User: How can a nanobody grip a site where exposed backbone, greasy side chains and charges lie side by side? The target is an HTH araC/xylS-type domain-containing protein from Gammaproteobacteria.

Target sequence: MRIAKPHQDELVQKVQKWLELHFHEQFSIEDLAQQFNVTLRTLIRHFNSALNLPPNRYLQAIRIEAAQKRLEETEHSIDVIMQAVGYQDPSSFRRLFRKKTGLTPLEYRRRFSRRL

Starting nanobody: QVKLQESGGGLVQPGGSLRLSCASSVPISSLNAMGWYRQAPGKQRELVAGIFGDGGTLYADSVKGRFTISRDDAKNTVFLQMNSLTTEDTAVYYCNANLIRRGRSYRYWGQGTQVTVSS

Structure prediction before any mutation:
Amino acid sequence: MRIAKPHQDELVQKVQKWLELHFHEQFSIEDLAQQFNVTLRTLIRHFNSALNLPPNRYLQAIRIEAAQKRLEETEHSIDVIMQAVGYQDPSSFRRLFRKKTGLTPLEYRRRFSRRL
Amino acid sequence: QVKLQESGGGLVQPGGSLRLSCASSVPISSLNAMGWYRQAPGKQRELVAGIFGDGGTLYADSVKGRFTISRDDAKNTVFLQMNSLTTEDTAVYYCNANLIRRGRSYRYWGQGTQVTVSS
């Protein structure tokens, strides 16, 4: 079994770099494709090929990871953290967080908080 | 570290079926995606089918309706059922997993299993 390797798709790399700084903002995947001068179909095809993940699922993954980090490192309320990572609807955020992590945000904080 | 072990490849006649398996060393739900890529001689590796940690799936257009990806969470195993095979499906099939951590994408690969569709 080989050590994991980064993908070499230049479009996906550029989009990932942009998303690292902007994932918390409100935009559609259609807007994202337009920003990088590609069709939605092309963006999806490149993400699926490079990552086996369409762009919307990639965005969800990085937002949830950012929420996990904030739950571990801060005492901010769940609603503050939700908004800081780009979600506006509390019930949708809690459902997605549990789907992706297996825990509610509060359960996650209780188990993994790194407060010293 | 994710380890992947494929099985189920072989020789089959056109119109036939095969079922590939890929065992993962970690729970499938802990990964962002698992799936299958294939590489025919002289061609680039291409996505065939994927299954996400939450159970959603995707398929390449060339295999839709003929291939089905599924999983058994108790065995940490993903399956690819391949029906109505043609000679154009001949390739080495690679199991793949994707994990996103701290903004970085980690891709893990199996060793590959040969599928040959021949009269």

Advisor: It has to repay the cost of stripping water from polar groups while fitting the nonpolar surface between them. The site spans the target's N-terminal stretch, a loop around Asn52 and neighbouring helices. Every structure and binding outcome here is predicted, not measured. Numbering is sequential along each chain, without an antibody scheme.

User: The first round is A33T. The binder's Ala33, in CDR1, rests against the target's Asn52 and Leu53. What happens?

Advisor: The variant is predicted to bind more weakly, so the start remains the current lead. Threonine hydrogen-bonds to the Asn52 backbone but loses the Leu53 packing, possibly a poor trade.

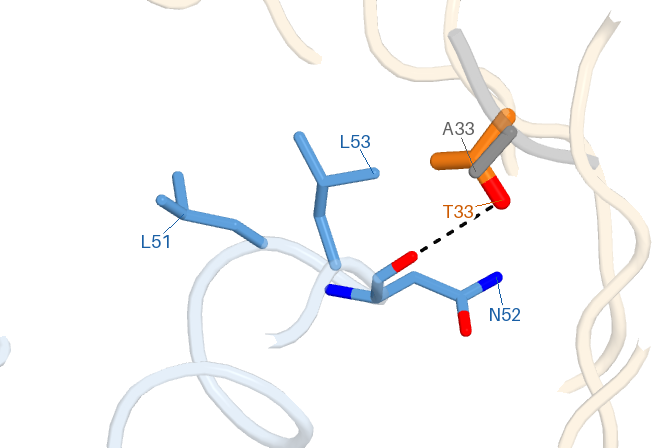
A33T beside target Leu51, Asn52 and Leu53, with the old side chain gray, the new one orange and the target's residues blue. Each close-up shows one of several predicted models, with close polar atoms joined by dashes; only those that persist from model to model count as bonds in the text.

User: What about R107L? Arg107, in CDR3, pairs backbones with target Lys5 and hydrogen-bonds to the backbone of target Ala50.

Advisor: This is predicted to bind more tightly and becomes the current lead. Leucine keeps the backbone pairing and packs against target His7 and Leu51. A compact nonpolar side chain probably suits that spot better than a charged one.

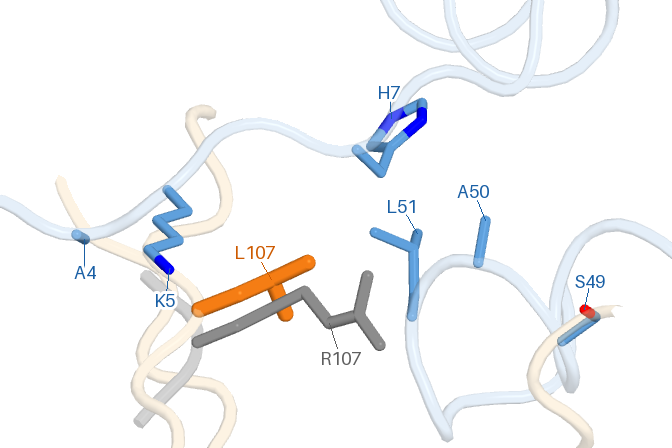
R107L with target Lys5, His7, Ala50 and Leu51.

User: And G35F? Gly35, in CDR1, only grazes target Asn52.

Advisor: Predicted binding is far weaker, and the mutation is dropped. No reliable binding arrangement emerges, perhaps because the ring takes up space the target's loop needs.

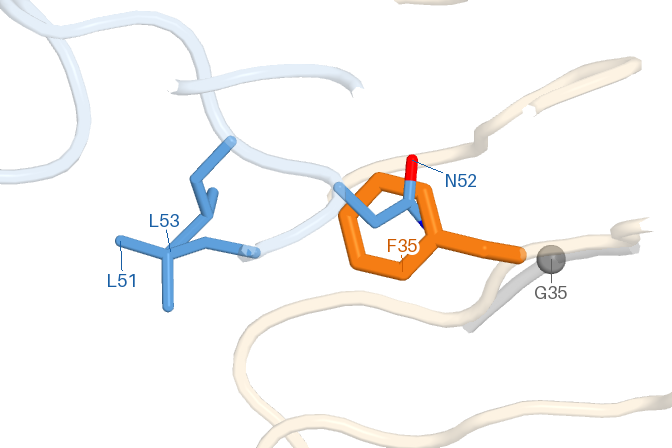
G35F laid onto the earlier design's pose, beside target Leu51, Asn52 and Leu53.

User: In CDR3, Asn98 hydrogen-bonds to the backbone of target Leu51. How does N98V fare?

Advisor: It takes over as the current lead, with tighter predicted binding. Valine only brushes target Leu51, Asn52 and Leu53, while binder Asp54 gains a salt bridge to target Lys100 and Leu107 loses its packing on target His7. Valine may be cheaper to bury between leucines, though the contacts don't settle it.

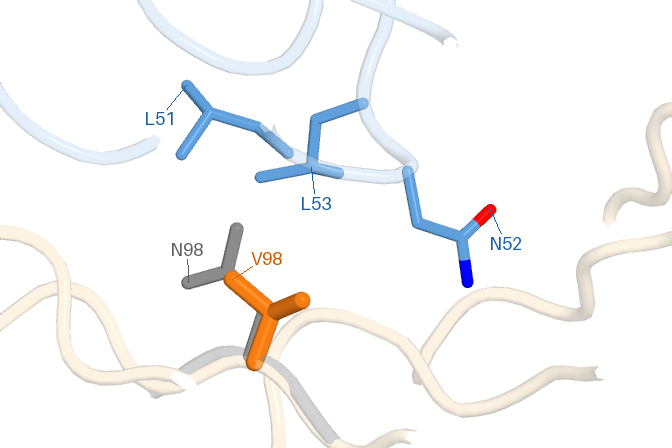
N98V near target Leu51, Asn52 and Leu53.

User: Leu107 now sits lightly against the target's N-terminal stretch, Ala50 and Leu51. What does L107F do?

Advisor: It is predicted to bind more weakly, so leucine stays. The ring packs on target Ala50 and Leu51, and the backbone pairs with target Ala4. Its bulk may push CDR3 into a less favorable alignment.

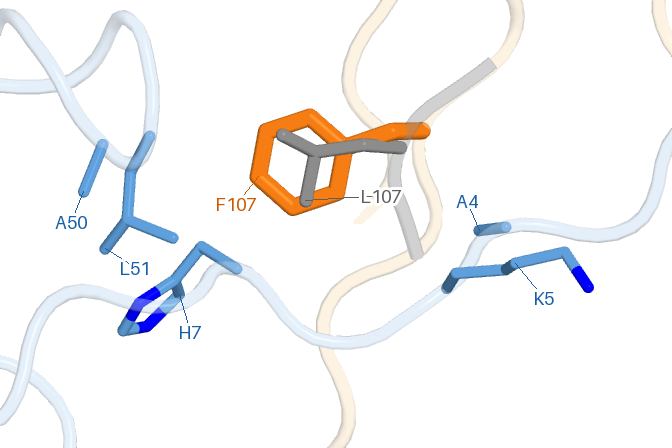
L107F among target Ala4, Lys5, His7, Ala50 and Leu51.

User: Next is G103F, in CDR3, where glycine makes glancing contact with target Glu20, Tyr58 and Glu65.

Advisor: The prediction is tighter binding, making this the current lead. Phenylalanine settles against target Glu20, Phe23 and Ile62, and its backbone hydrogen-bonds to Tyr58. It likely covers a largely nonpolar patch that glycine leaves open.

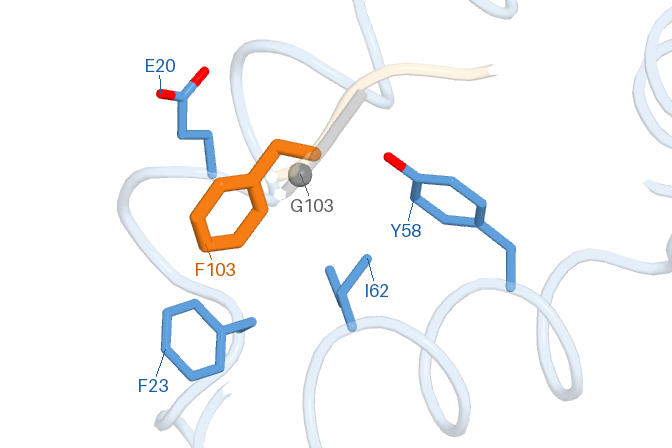
G103F with target Glu20, Phe23, Tyr58 and Ile62.

User: Ser105, also in CDR3, hydrogen-bonds to target Gln16. What comes of S105A?

Advisor: Predicted binding is about the same, and serine stays. Alanine packs on target Leu51, and binder Asn96 gains a hydrogen bond to target Asn52, which may offset the lost bond.

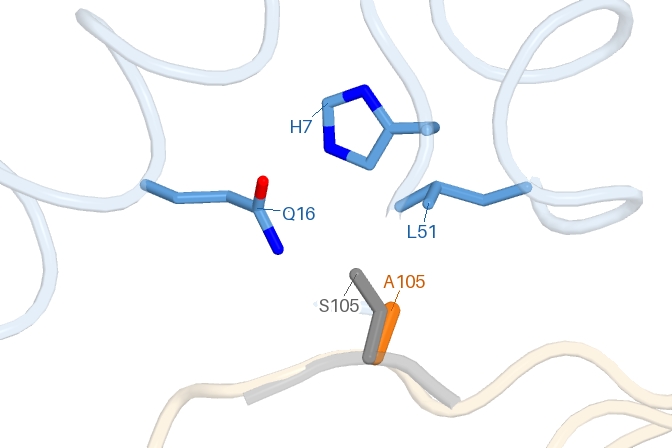
S105A near target His7, Gln16 and Leu51.

User: And G50S? Gly50, in CDR2, just reaches target Asn52.

Advisor: The predicted strength hardly moves, so the current lead stands. Binder Ser50 and Asn96 hydrogen-bond to Asn52, but Met34 and Leu47 lose their contacts with it. The changes seem to cancel.

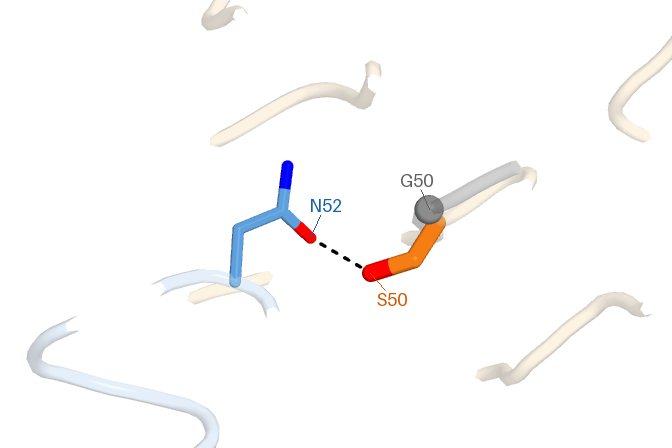
G50S beside target Asn52.

User: What about G35S, at the glycine that skims target Asn52?

Advisor: This variant is predicted to bind more weakly and is set aside. Serine finds no lasting partner, the pose shifts, and binder Met34 loses its backbone bond to Asn52, although other contacts form. Even a small side chain seems to crowd this position.

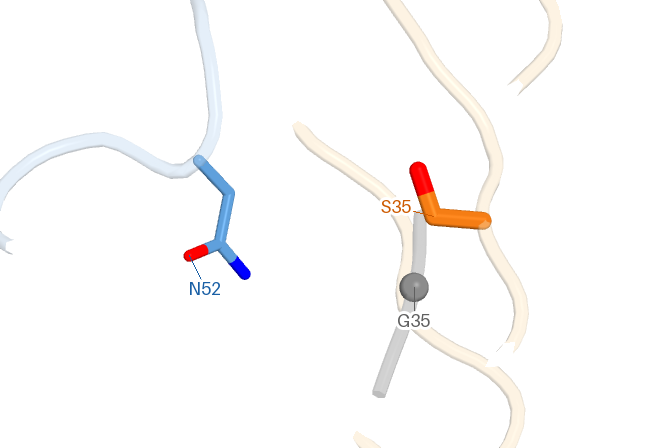
G35S beside target Asn52.

User: Now L31F/A33T, both in CDR1. Leu31 has no stable target contact, and Ala33 lies against target Asn52 and Leu53.

Advisor: The pair is predicted to bind more tightly and becomes the current lead. Thr33 hydrogen-bonds to both the backbone and side chain of Asn52, this time keeping the Leu53 packing. Phe31 has no stable target contact but might shape CDR1. Since A33T alone weakens predicted binding in the starting design, and other positions have also changed, neither mutation can take sole credit.

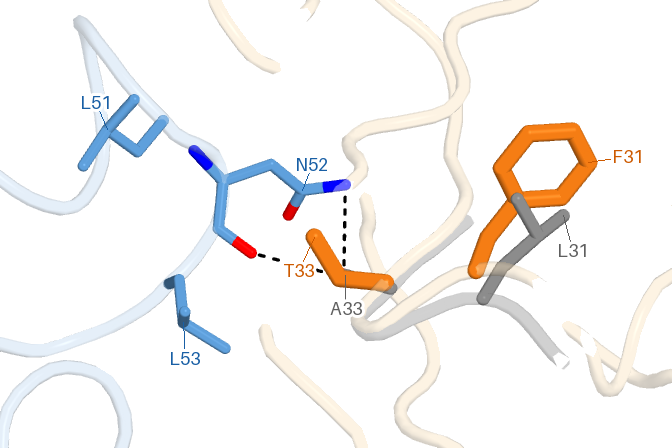
L31F/A33T with target Leu51, Asn52 and Leu53.

User: How does T33P go, given that Thr33 bonds to target Asn52 and packs against it and Leu53?

Advisor: It is predicted to bind far more weakly, so threonine stays. Proline keeps the packing but loses the hydrogen bonds, and neighbouring Met34 loses its backbone bond to Asn52. The rigid ring may distort CDR1.

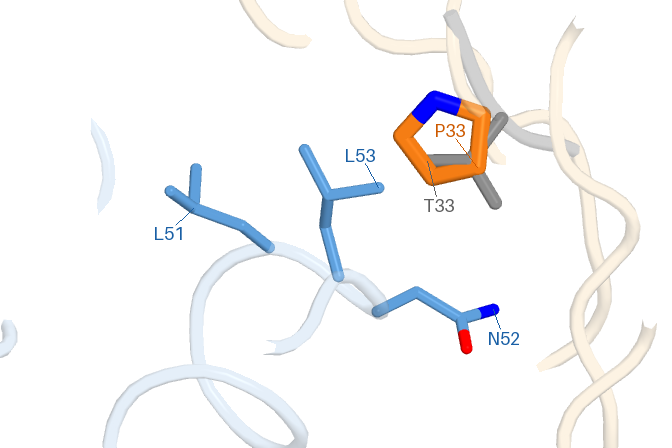
T33P with target Leu51, Asn52 and Leu53.

User: What of R101N/L107H, in CDR3? Arg101 forms a salt bridge with target Glu65, while Leu107 pairs with the target's Lys5 backbone and leans on its His7.

Advisor: Weaker binding is predicted, and neither is kept. Asn101 scarcely reaches Glu65. His107 keeps the pairing, bonds to the target's Ala50 backbone and packs on Leu51, which binder Val98 no longer does. The lost salt bridge, the more polar residue at 107, or both could be responsible.

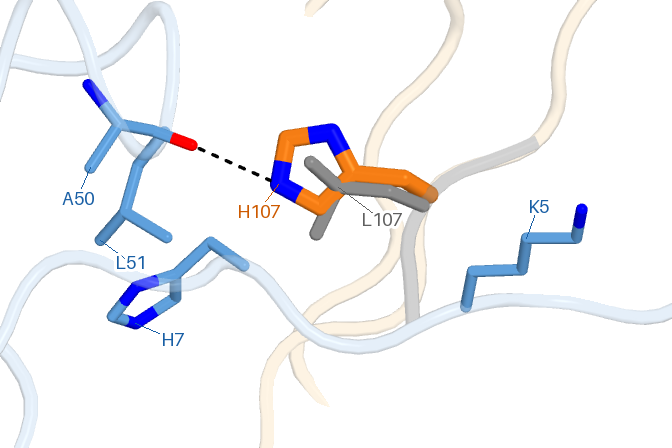
L107H among target Lys5, His7, Ala50 and Leu51.

User: Met34, in CDR1, bonds to target Asn52 through its own backbone. And with M34L?

Advisor: Predicted binding is essentially unchanged, and methionine stays. Leucine makes the same bond, as one might expect of a backbone contact.

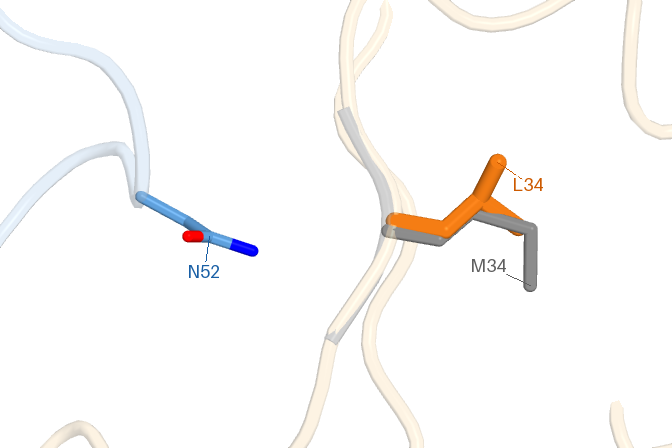
M34L beside target Asn52.

User: What follows from N32Y? Asn32, in CDR1, lightly meets target Leu53 and Ala61.

Advisor: The variant is predicted to bind more weakly and is dropped. Tyrosine packs on target Ala61 and Lys100, but binder Arg101 loses its salt bridge and Val98 its packing on target Leu51. The ring may gain its contacts at CDR3's expense.

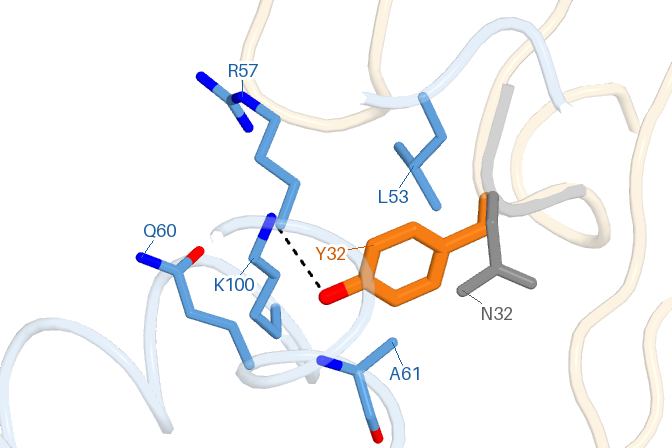
N32Y with target Leu53, Arg57, Ala61 and Lys100.

User: Asn96, at the base of CDR3, is in faint contact with target Asn52. What does N96D do?

Advisor: Predicted binding becomes much weaker, so asparagine stays. Aspartate hydrogen-bonds to Asn52, while binder Thr33 loses its bond to that side chain. Burying a negative charge here is probably costly.

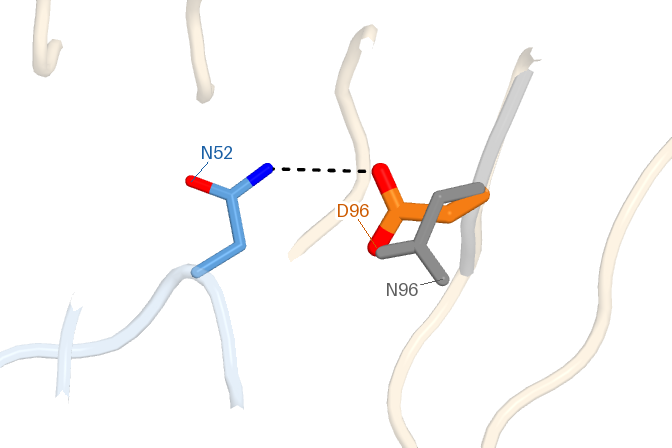
N96D beside target Asn52.

User: And T33L, replacing the threonine that bonds to target Asn52 and rests on Leu53?

Advisor: This is predicted to bind far more weakly and is not kept. Leucine packs only on Leu53, and binder Met34 and Tyr37 lose hydrogen bonds to the target despite new contacts around Asn52. The longer side chain likely unseats the target's loop.

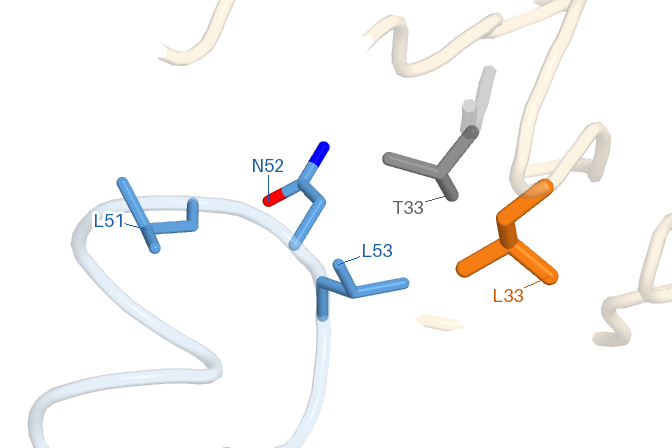
T33L with target Leu51, Asn52 and Leu53.

User: What about N96Q, where asparagine lies at the edge of target Asn52?

Advisor: It is predicted to bind about as tightly, leaving the current lead in place. Glutamine hydrogen-bonds to Asn52 as aspartate does, which suggests that charge is aspartate's problem.

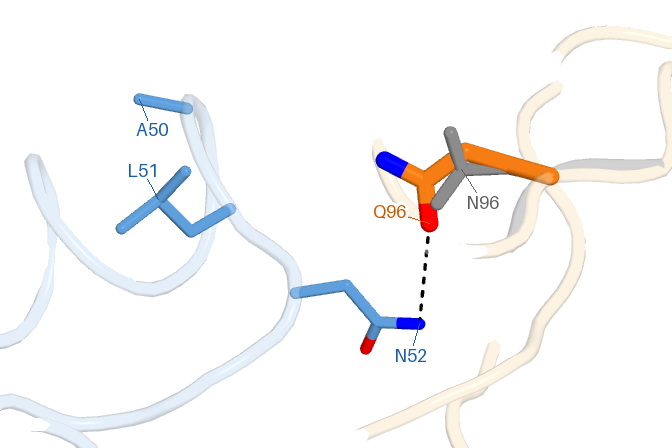
N96Q near target Ala50, Leu51 and Asn52.

User: Which design comes out best?

Advisor: The one carrying L31F/A33T/N98V/G103F/L107 in place of Arg107, which is to say L31F/A33T/N98V/G103F/R107L. It is predicted to bind far more tightly than the start, with a confidently modelled interface.

Final nanobody: QVKLQESGGGLVQPGGSLRLSCASSVPISSFNTMGWYRQAPGKQRELVAGIFGDGGTLYADSVKGRFTISRDDAKNTVFLQMNSLTTEDTAVYYCNAVLIRRFRSYLYWGQGTQVTVSS

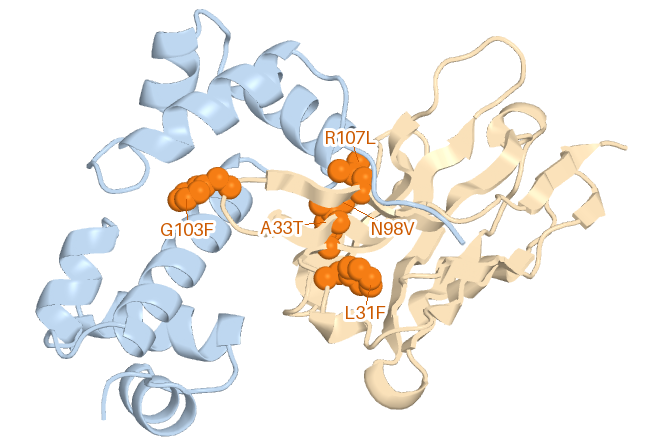
The final complex, with the target pale blue, the binder pale orange and the side chains that differ from the start as orange spheres.

User: So what does this target want from a binder?

Advisor: The predictions favor a close fit around target Asn52, held by the binder's Thr33, Met34 backbone and framework Tyr37. That means glycine at 35, a neutral amide at 96 and a small residue at 33, where threonine is favored in the design that also has Phe31.

Around that centre, they favor nonpolar binder residues: valine at 98 by target Leu51, an aromatic ring at 103 against target Phe23 and Ile62, and leucine at 107, whose backbone pairs with target Lys5. Binder Phe52 and Ile100 cover target Leu53. Salt bridges join binder Asp54 to target Arg57 and Lys99, and binder Arg101 to target Glu65, though no mutation tests these alone.

They disfavor side chains at 35, proline or leucine at 33, negative charge at 96, and bulky rings at 32 or 107. An added hydrogen bond to target Asn52 is not enough to tighten predicted binding, especially when it displaces an existing one.